# Shaping an antibody against a DUF3788 protein

The target is a DUF3788 domain-containing protein from Bacillota. Its site is a helical surface where acidic side chains lie among hydrophobic patches.

Target sequence: MKWHQLYDAGREPDMKQIGEYVGSGLWEELCVHLEEEYKTSPKVEYSGCSMQPGWNVKYKKGGRALCTLYPAEGYFTCMVSIGNREAAEAELLLTACTPYVKDLYERTGGYNGSRWLMIDVTEPEILDDTINLIGTRAPKKSAAK

Starting antibody Fv: VH: QVQLQESGPGLVKPSETLSLTCTVSGFIVLLDYWHWVRQAPGKGLEWLGVIKPFGTTNYNTPFTSRLTISVDTSKNQFSLKLSSVTAADTAVYYCARRQTFVLAHWGQGTLVTVSS VL: EIVLTQSPDFQSVTPKEKVTITCRASQSVRILLHWYQQKPDQSPKLLIKHISELESGIPSRFSGSGSGTDFTLTINSLEAEDAATYYCQQGLSSPWTFGQGTKLEIK

A model of the two together, with the target as the first chain:
Amino acid sequence: MKWHQLYDAGREPDMKQIGEYVGSGLWEELCVHLEEEYKTSPKVEYSGCSMQPGWNVKYKKGGRALCTLYPAEGYFTCMVSIGNREAAEAELLLTACTPYVKDLYERTGGYNGSRWLMIDVTEPEILDDTINLIGTRAPKKSAAK
Amino acid sequence: QVQLQESGPGLVKPSETLSLTCTVSGFIVLLDYWHWVRQAPGKGLEWLGVIKPFGTTNYNTPFTSRLTISVDTSKNQFSLKLSSVTAADTAVYYCARRQTFVLAHWGQGTLVTVSS
Amino acid sequence: EIVLTQSPDFQSVTPKEKVTITCRASQSVRILLHWYQQKPDQSPKLLIKHISELESGIPSRFSGSGSGTDFTLTINSLEAEDAATYYCQQGLSSPWTFGQGTKLEIK
């Protein structure tokens, strides 16, 4: 059953129910990373968008979106927006990313001056790339102390 | 193939600063998460801290006032400085690379003895 | 800080026996519980990640199980080269912590 059919707009899932549907340890790892690294909480929101219908999970820090997570069966998609502020760091990170993530970046055209990377997180190496790209969205902090 | 190698003085006097480097081949240090872990003789493993992509850090609480982890991009190295050392800081020091939330790649370790 | 308590601290073992080592966390670590093997004068070596996933190249006699706060490392038919110290590690929250270690020696 597709995600939006299982939990329609009138039936909001909690994070445990979402994790059970996804059924991938990579989901739990990413959520733990976001919550621990950025000291933030998930926001479960419904989207009627035909491209990505159903409940999704957003993480924000300091007024900035970090990513949006779209549940699927056995994997998930993580959207990371790379605009002008993020591009220099993102392009450096891409030199060390998997071929999948590199190709995705090149194929993803701009939208309102940003690339909306729709990363299908299916493997640990892709999760590592995703984590690093999300870091470009975070508010800047002082270098190492 | 990622390889890590610790280097630095094996003997440090009390009250001075312990300084170690980890030389990395097979990956770009600036672009990933790198850890320091130590092990006192006959004791267990103690996590010291991590340096993250582009240089921010997170340290284990007892070390926040004494520990500095930094990166040298030109040498593809990251380093540890631990100030005001005592005999309790005598240990084997390991550098390690994170993969997801495990330490999958470790250096061979280097013993540092704090003694007069 | 999440405290990991291993049991036993030390065990004298006979080859071909089944050996179990436990790790108890002071709070849930979800799936982020990992096991390392350390032989004398060597660096730690990752054995098992995410409770039960064997790292590439690790013999199938090693297995992990558990959930939440209670975890077990099992060696189903001990071999002499398995004499080592074993550590559990949690990756859920900073600071990352290790159990105190379990030393296995051959009788």
């Amino acid at each position: 059953m597709k995600w939006h059919q299982l939990y329609d707009a009138g039936r909001e899932p909690d994070m445990k129910q979402i994790g059970e549907y996804v059924g991938s340890g990579l989901w739990e790892e990413l959520c733990v990373h976001l919550e621990e690294e950025y000291k933030t909480s998930p926001k479960v929101e419904y989207s009627g968008c035909s491209m990505q219908p159903g409940w999704n999970v957003k993480y924000k820090k300091g007024g900035r979106a970090l990513c949006t997570l779209y549940p699927a069966e056995g994997y998930f998609t993580c959207m990371v927006s790379i605009g002008n502020r993020e591009a220099a760091e993102a392009e450096l990170l891409l030199t060390a990313c998997t071929p999948y993530v590199k190709d995705l970046y090149e194929r993803t055209g701009g939208y309102n001056g940003s690339r909306w990377l729709m990363i299908d997180v299916t493997e640990p190496e892709i999760l590592d790339d995703t984590i690093n790209l999300i870091g470009t969205r975070a508010p800047k902090k002082s270098a190492a102390k | 193939q990622v390889q890590l190698q610790e280097s630095g003085p094996g003997l440090v006097k009390p009250s001075e600063t312990l300084s170690l480097t980890c030389t990395v081949s097979g990956f770009i240090v600036l672009l990933d998460y790198w850890h320091w872990v130590r092990q006192a003789p006959g004791k267990g493993l103690e996590w010291l801290g991590v340096i993250k992509p582009f240089g921010t850090t997170n340290y284990n609480t007892p070390f926040t006032s004494r520990l500095t982890i930094s990166v040298d991009t030109s040498k593809n190295q990251f380093s540890l400085k631990l100030s005001s050392v005592t005999a309790a800081d005598t240990a084997v020091y390991y550098c390690a690379r994170r993969q997801t939330f495990v330490l999958a790649h470790w250096g061979q370790g280097t013993l540092v003895t704090v003694s007069s | 800080e999440i405290v990991l308590t291993q049991s036993p601290d030390f065990q004298s073992v006979t080859p071909k026996e089944k050996v179990t080592i436990t790790c108890r966390a002071s709070q849930s670590v979800r799936i982020l519980l990992h096991w390392y093997q350390q032989k004398p004068d060597q660096s730690p070596k990752l054995l098992i990640k995410h409770i039960s996933e064997l790292e590439s190249g690790i013999p199938s006699r090693f297995s992990g199980s558990g959930s939440g706060t209670d975890f077990t490392l099992t060696i189903n038919s001990l071999e002499a080269e398995d004499a080592a110290t074993y550590y559990c590690q949690q990756g859920l929250s900073s600071p990352w912590t290790f159990g105190q270690g379990t030393k296995l020696e051959i009788k």

Nothing here is measured in a laboratory: both structures and outcomes are computed. Numbering runs sequentially along each chain, and antibody residues are marked VH or VL. Each design is built from the best one so far, called the reference, and compared with it.

## The acidic edges of the site

What does VH K52N+Q99N do, changing CDR-H2 and CDR-H3 together? The design ranks far lower and is set aside. In the reference, VH K52 rests against target E37 and forms a salt bridge with it, while VH Q99 only grazes target E125 and D128. With both replacements, the antibody cannot be placed reliably. Losing the charge pair is a plausible cause, but the two effects cannot be separated.

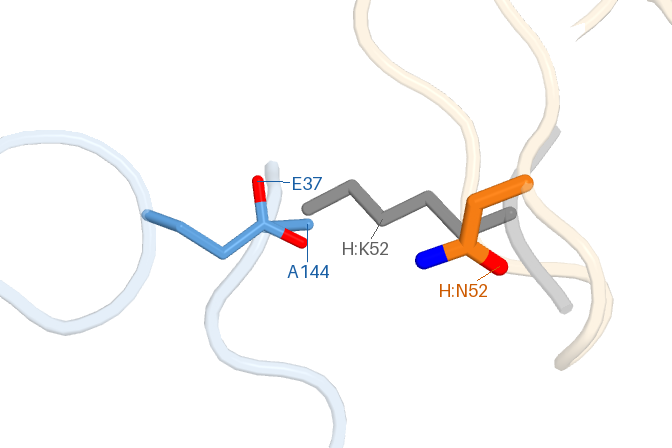
VH K52N is shown with the old side chain in gray, the new one in orange, and target E37 and A144 in blue. In every panel, a dashed line is a polar contact in that particular model; the text goes by what most predictions agree on, which may be fewer bonds.

How does VL R30K, exchanging one positive residue for another in CDR-L1, fare? It is predicted to bind more weakly, so arginine stays. Arginine lies against target E28 and V32 and pairs with the charge of E28, whereas lysine merely brushes V32 and E35. VH Y33 and VH K52 also lose packing. Arginine's longer reach and broad, flat tip probably matter as well as its charge.

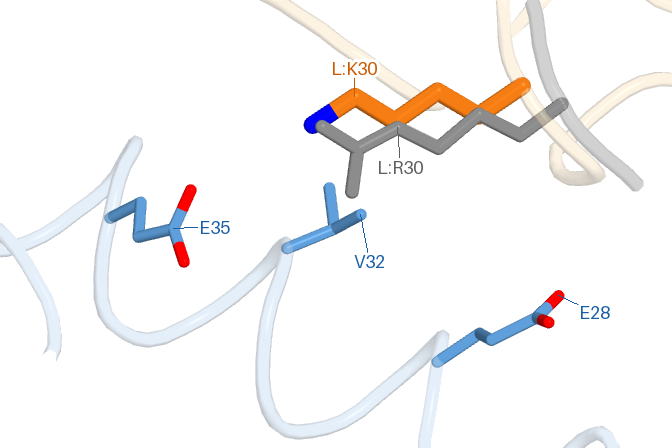
VL R30K is shown with target E28, V32 and E35.

What follows from VL H50Q in CDR-L2? The rank is essentially unchanged, and the reference keeps histidine. Both side chains touch target E29 and hydrogen-bond to it, and glutamine also meets G25. Either hydrogen-bond donor seems to suit this carboxylate.

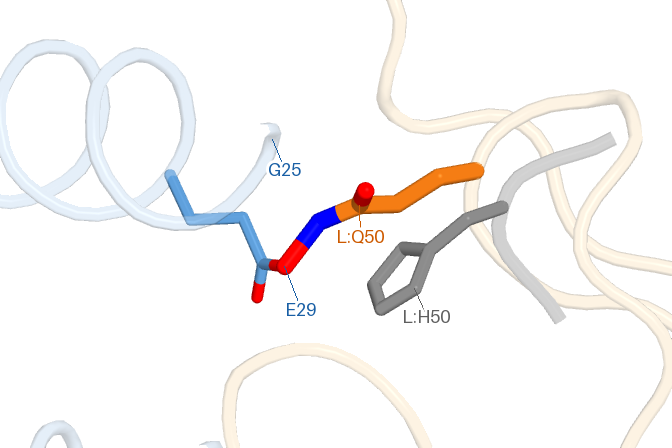
VL H50Q appears beside target G25 and E29.

## The hydrophobic patches and their borders

What happens with VH L31I in CDR-H1? This replacement is computed to be unfavorable and is dropped. Leucine nestles against target L92 and L93 while its backbone hydrogen-bonds to N132. Isoleucine meets target L93 and A96 instead and lacks that bond. Branching closer to the backbone may change how the loop sits.

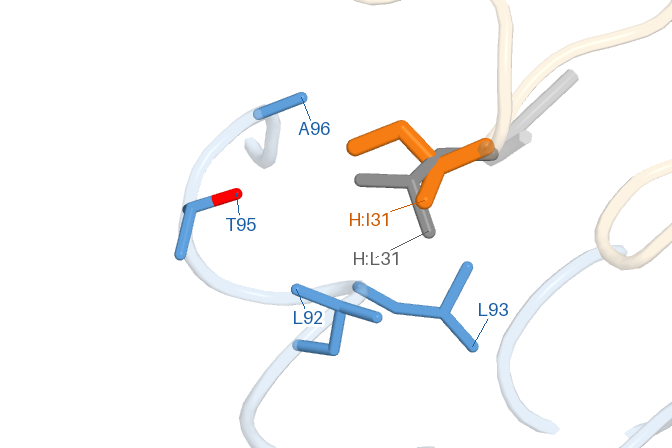
VH L31I is shown with target L92, L93, T95 and A96.

And VL L92V, which shortens a side chain in CDR-L3? It ranks higher and becomes the reference. Valine touches target V32 just as leucine does, while elsewhere VH K52 stops packing against target E37. These contacts do not explain the gain.

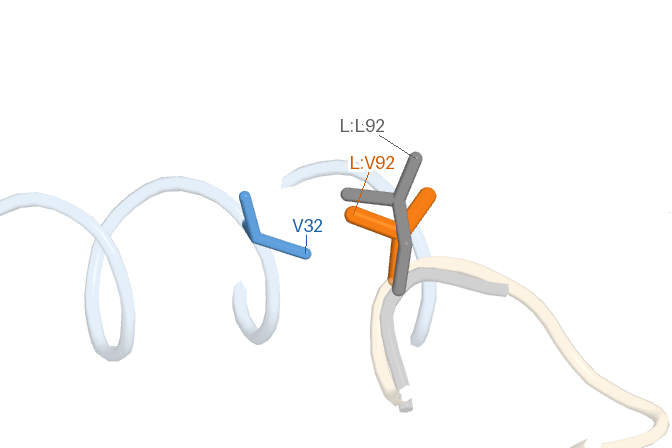
VL L92V appears next to target V32.

Where does VH Q99Y, in CDR-H3, leave the design? It ranks about level with the reference, so glutamine remains. Here glutamine already hydrogen-bonds to target E125. Tyrosine keeps such a bond and adds packing against target P124 and E125, but the extra contact brings no evident benefit.

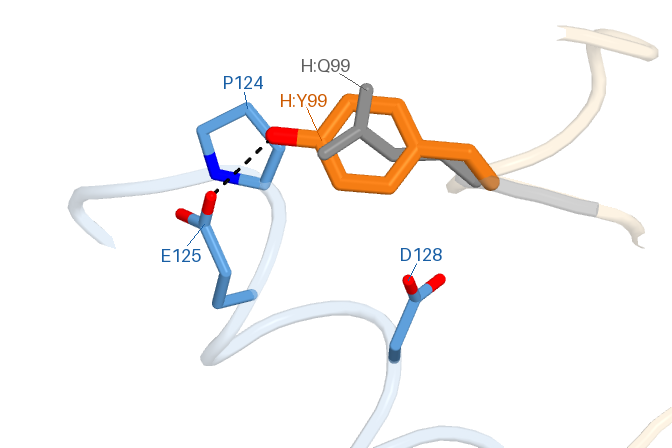
VH Q99Y is shown with target P124, E125 and D128.

What about a long, charged side chain in CDR-L3, through VL V92R? The rank hardly moves, and valine is retained. Arginine also lies against target V32; VH K52 regains packing with target E37, and VH L31 loses it with target A96. Since arginine does as well as valine, small size alone is unlikely to explain valine's advantage over leucine.

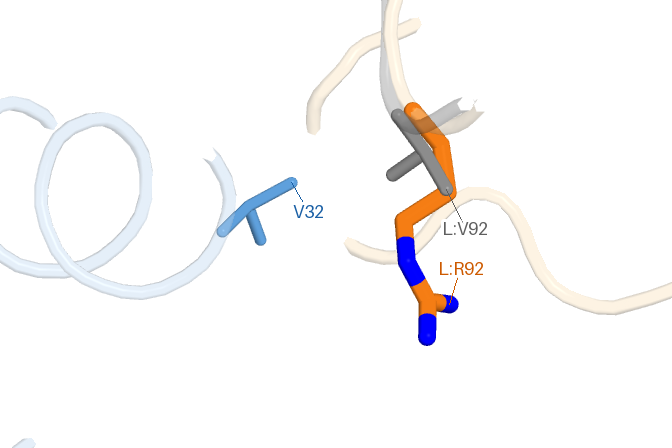
VL V92R appears beside target V32.

How does CDR-H1 respond to an aromatic ring, with VH L31Y? The design is predicted to bind much more weakly, and leucine stays. Tyrosine preserves contact with target L92 and L93 and the backbone bond to N132, but gives up A96. VH F27 also parts from target A96, and VH F54 from target L92. Together with the isoleucine result, this suggests that the patch prefers leucine's shape, with the bulkier ring disturbing its neighbors.

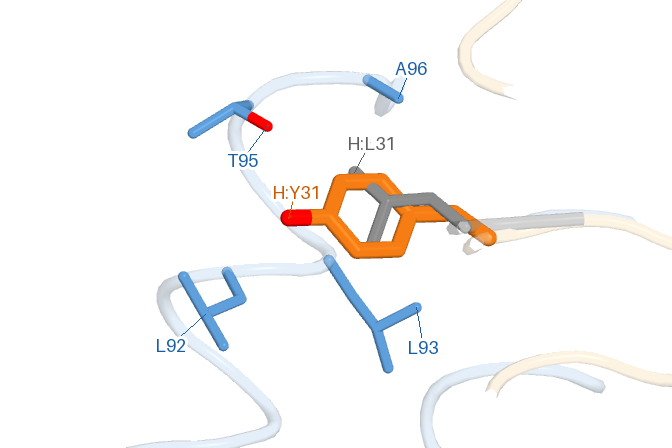
VH L31Y is shown with target L92, L93, T95 and A96.

## The surface around target E29 and D128

What comes of VH T56N + VL L32D, in CDR-H2 and CDR-L1? The pair is computed to be strongly unfavorable, and neither replacement is kept. VH position 56 goes from no consistent contact to a faint one with target K141. VL L32 covers target E29 and V32, whereas aspartate puts a negative charge beside E29. VH T100 also loses its hydrogen bond to target E29 and its contact with L127. Repulsion and lost packing are the likely causes, though neither replacement is tested alone.

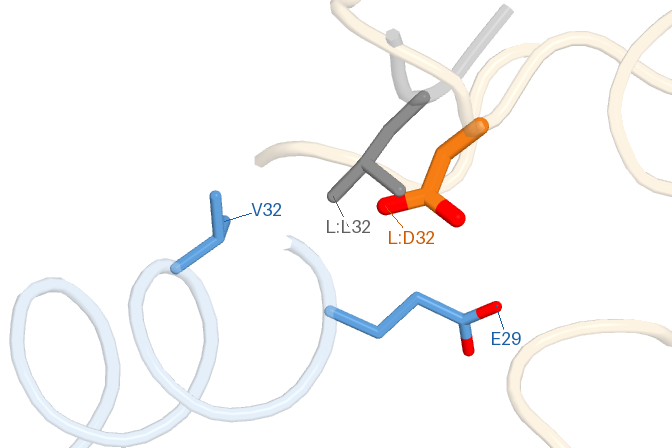
VL L32D appears with target E29 and V32.

What does VH R98M do in CDR-H3? It ranks far lower, so arginine is retained. The reference has a salt bridge from VH R98 to target D128, which neutral methionine cannot form, and the new complex has no dependable predicted arrangement. Arginine may supply useful charge near this acidic surface, support the loop's shape, or both.

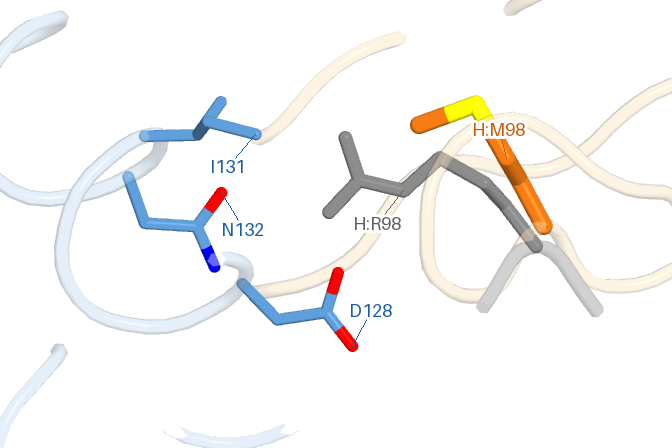
VH R98M is shown with target D128, I131 and N132.

How does VH T56D+T100A, spanning CDR-H2 and CDR-H3, compare? It is predicted to bind more tightly, and both replacements enter the reference. VH D56 forms a salt bridge with target K141, where threonine has no stable partner. VH A100 keeps the backbone hydrogen bond to target D128, but sheds threonine's bond to E29 and its packing against E29, P124 and L127. Neighboring VH R98 and VH Q99 gain packing with target D128 and P124, respectively. The new charge pair is an appealing explanation, but the credit belongs to the replacements jointly.

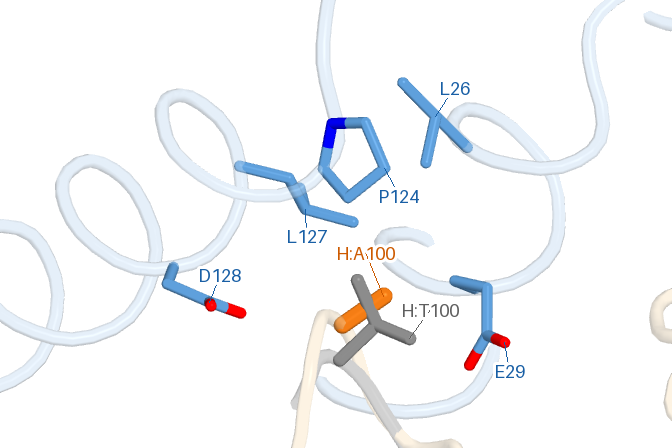
VH T100A appears among target L26, E29, P124, L127 and D128.

What is the effect of neutralizing a CDR-H1 charge with VH D32N? The design ranks lower and is discarded. Aspartate only skims target N132, and asparagine has no lasting contact. Elsewhere, packing disappears between VH F27 and target A96, VH L31 and target L92, and VH R98 and target D128, while VH D56 comes near the like charge of target E37. The aspartate may act indirectly by positioning the loops.

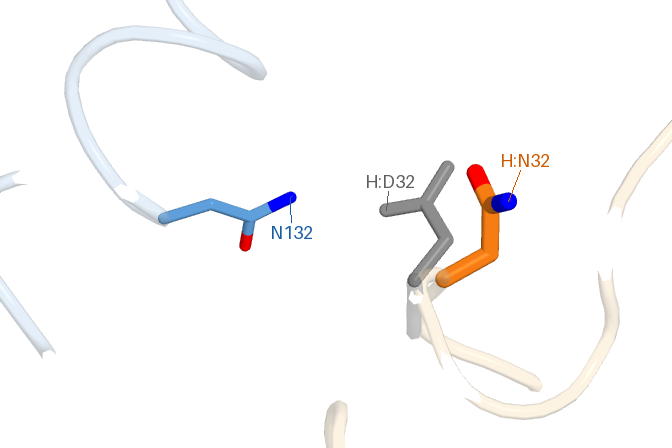
VH D32N is shown beside target N132.

## CDR-H3 and the helices it faces

What happens when VH F101L trades a ring for a branched chain? The replacement is computed to be favorable and is carried forward. Phenylalanine touches target H33 and I131; leucine settles against E29, V32 and H33 and gains a backbone hydrogen bond to E29. The salt bridge to target D128 passes from VH R98 to VH R97. The smaller side chain may let the loop seat better, although VH F27 loses contact with target A96.

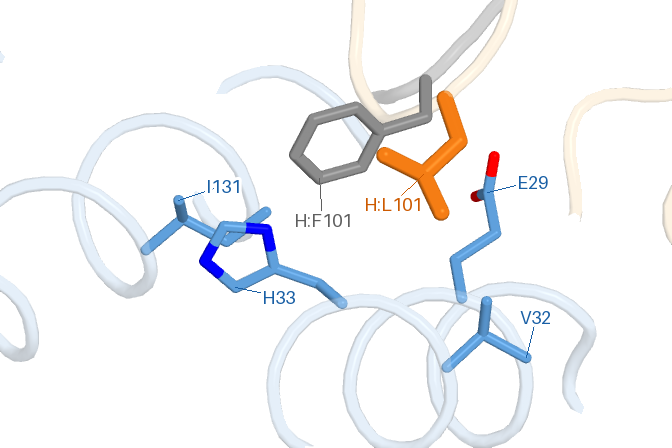
VH F101L appears with target E29, V32, H33 and I131.

In this setting, how does VH R98Y fare? Predicted binding is weaker, so the reference stands. Arginine now only grazes target H33, D128 and I131, and tyrosine grazes D128. With tyrosine, however, VH L101 loses its backbone bond to target E29 and its contact with V32, despite some added packing elsewhere. As with methionine, the result suggests a role for arginine in charge balance or loop shape.

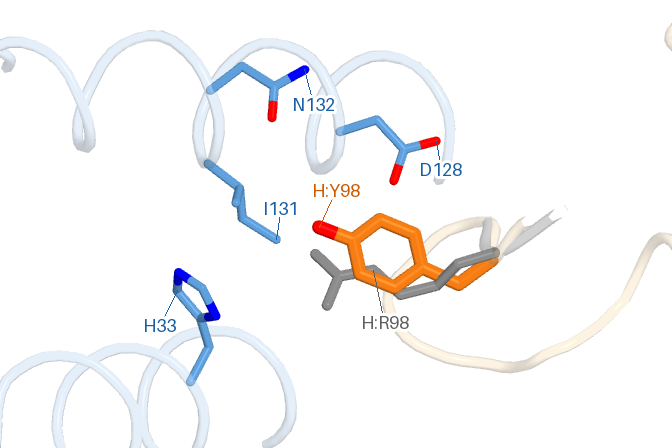
VH R98Y is shown with target H33, D128, I131 and N132.

What about VH N58D+A100T, which adds an acid to CDR-H2 and returns threonine to CDR-H3? The design ranks about the same and is not adopted. Neither residue at VH position 58 engages the target consistently. Threonine recovers its bond to target E29 and its packing against E29, P124 and L127, but the salt bridge from VH R97 to target D128 disappears. Gains and losses may cancel.

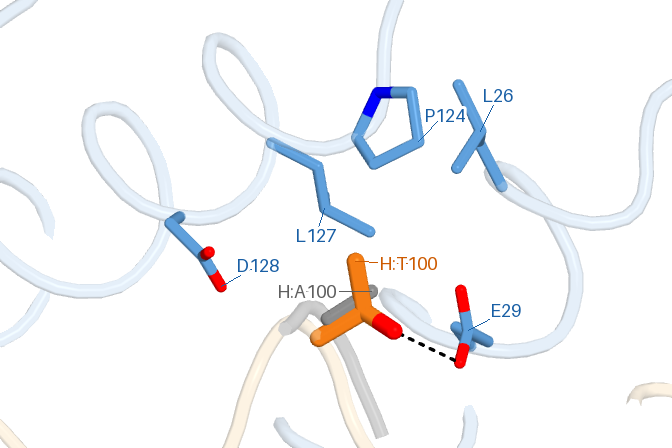
VH A100T appears among target L26, E29, P124, L127 and D128.

And a positive charge at that position, with VH A100R? It is computed to be roughly neutral, and alanine stays. Arginine retains the backbone bond to target D128, touches P124 and forms a salt bridge with E29. Meanwhile VH R97 loses its bridge to target D128, and VH L31 and VH Y33 lose some packing, which may offset the new contacts.

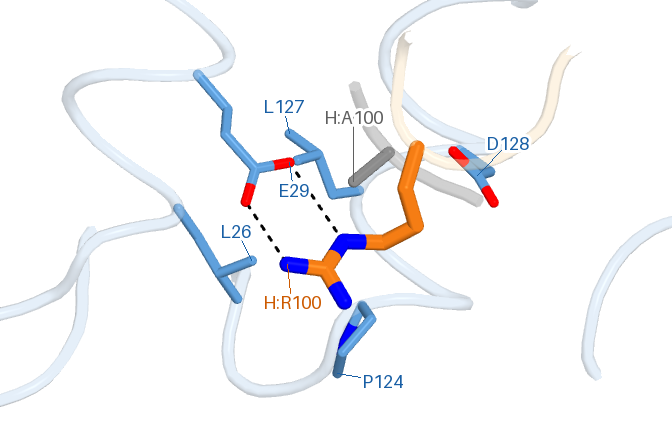
VH A100R is shown with target L26, E29, P124, L127 and D128.

## The interface as a whole

The best design combines VH T56D+T100A+F101L with VL L92V. It ranks far higher than the start, and its interface is predicted with confidence.

Final sequence: VH: QVQLQESGPGLVKPSETLSLTCTVSGFIVLLDYWHWVRQAPGKGLEWLGVIKPFGDTNYNTPFTSRLTISVDTSKNQFSLKLSSVTAADTAVYYCARRQALVLAHWGQGTLVTVSS VL: EIVLTQSPDFQSVTPKEKVTITCRASQSVRILLHWYQQKPDQSPKLLIKHISELESGIPSRFSGSGSGTDFTLTINSLEAEDAATYYCQQGVSSPWTFGQGTKLEIK

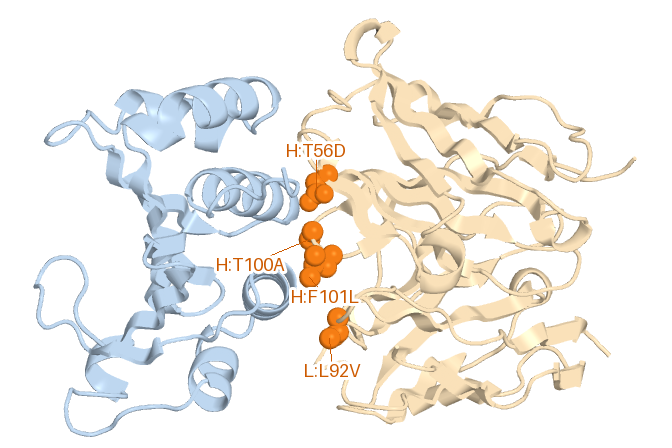
The final complex shows the target in pale blue and the antibody in pale orange, with side chains that differ from the start as orange spheres.

What, then, does this target want? The predictions favor well-fitted aliphatic side chains: leucine at VH 31 against target L92, L93 and A96, and leucines at VH 101 and VL 32 around target E29 and V32. Nearby, they favor arginine at VL 30 for target E28 and E35, and accept histidine or glutamine at VL 50 as a donor to target E29. VH K52 and VH D56 suit target E37 and K141, though that evidence comes from paired replacements.

At VH 100, the backbone bond to target D128 persists across quite different side chains, while VL 92 does as well with arginine as with valine. VH R98 and VH D32 are worth preserving even where their direct contacts are faint. The predictions discourage isoleucine or tyrosine at VH 31, lysine at VL 30 and, probably, an acidic side chain facing target E29.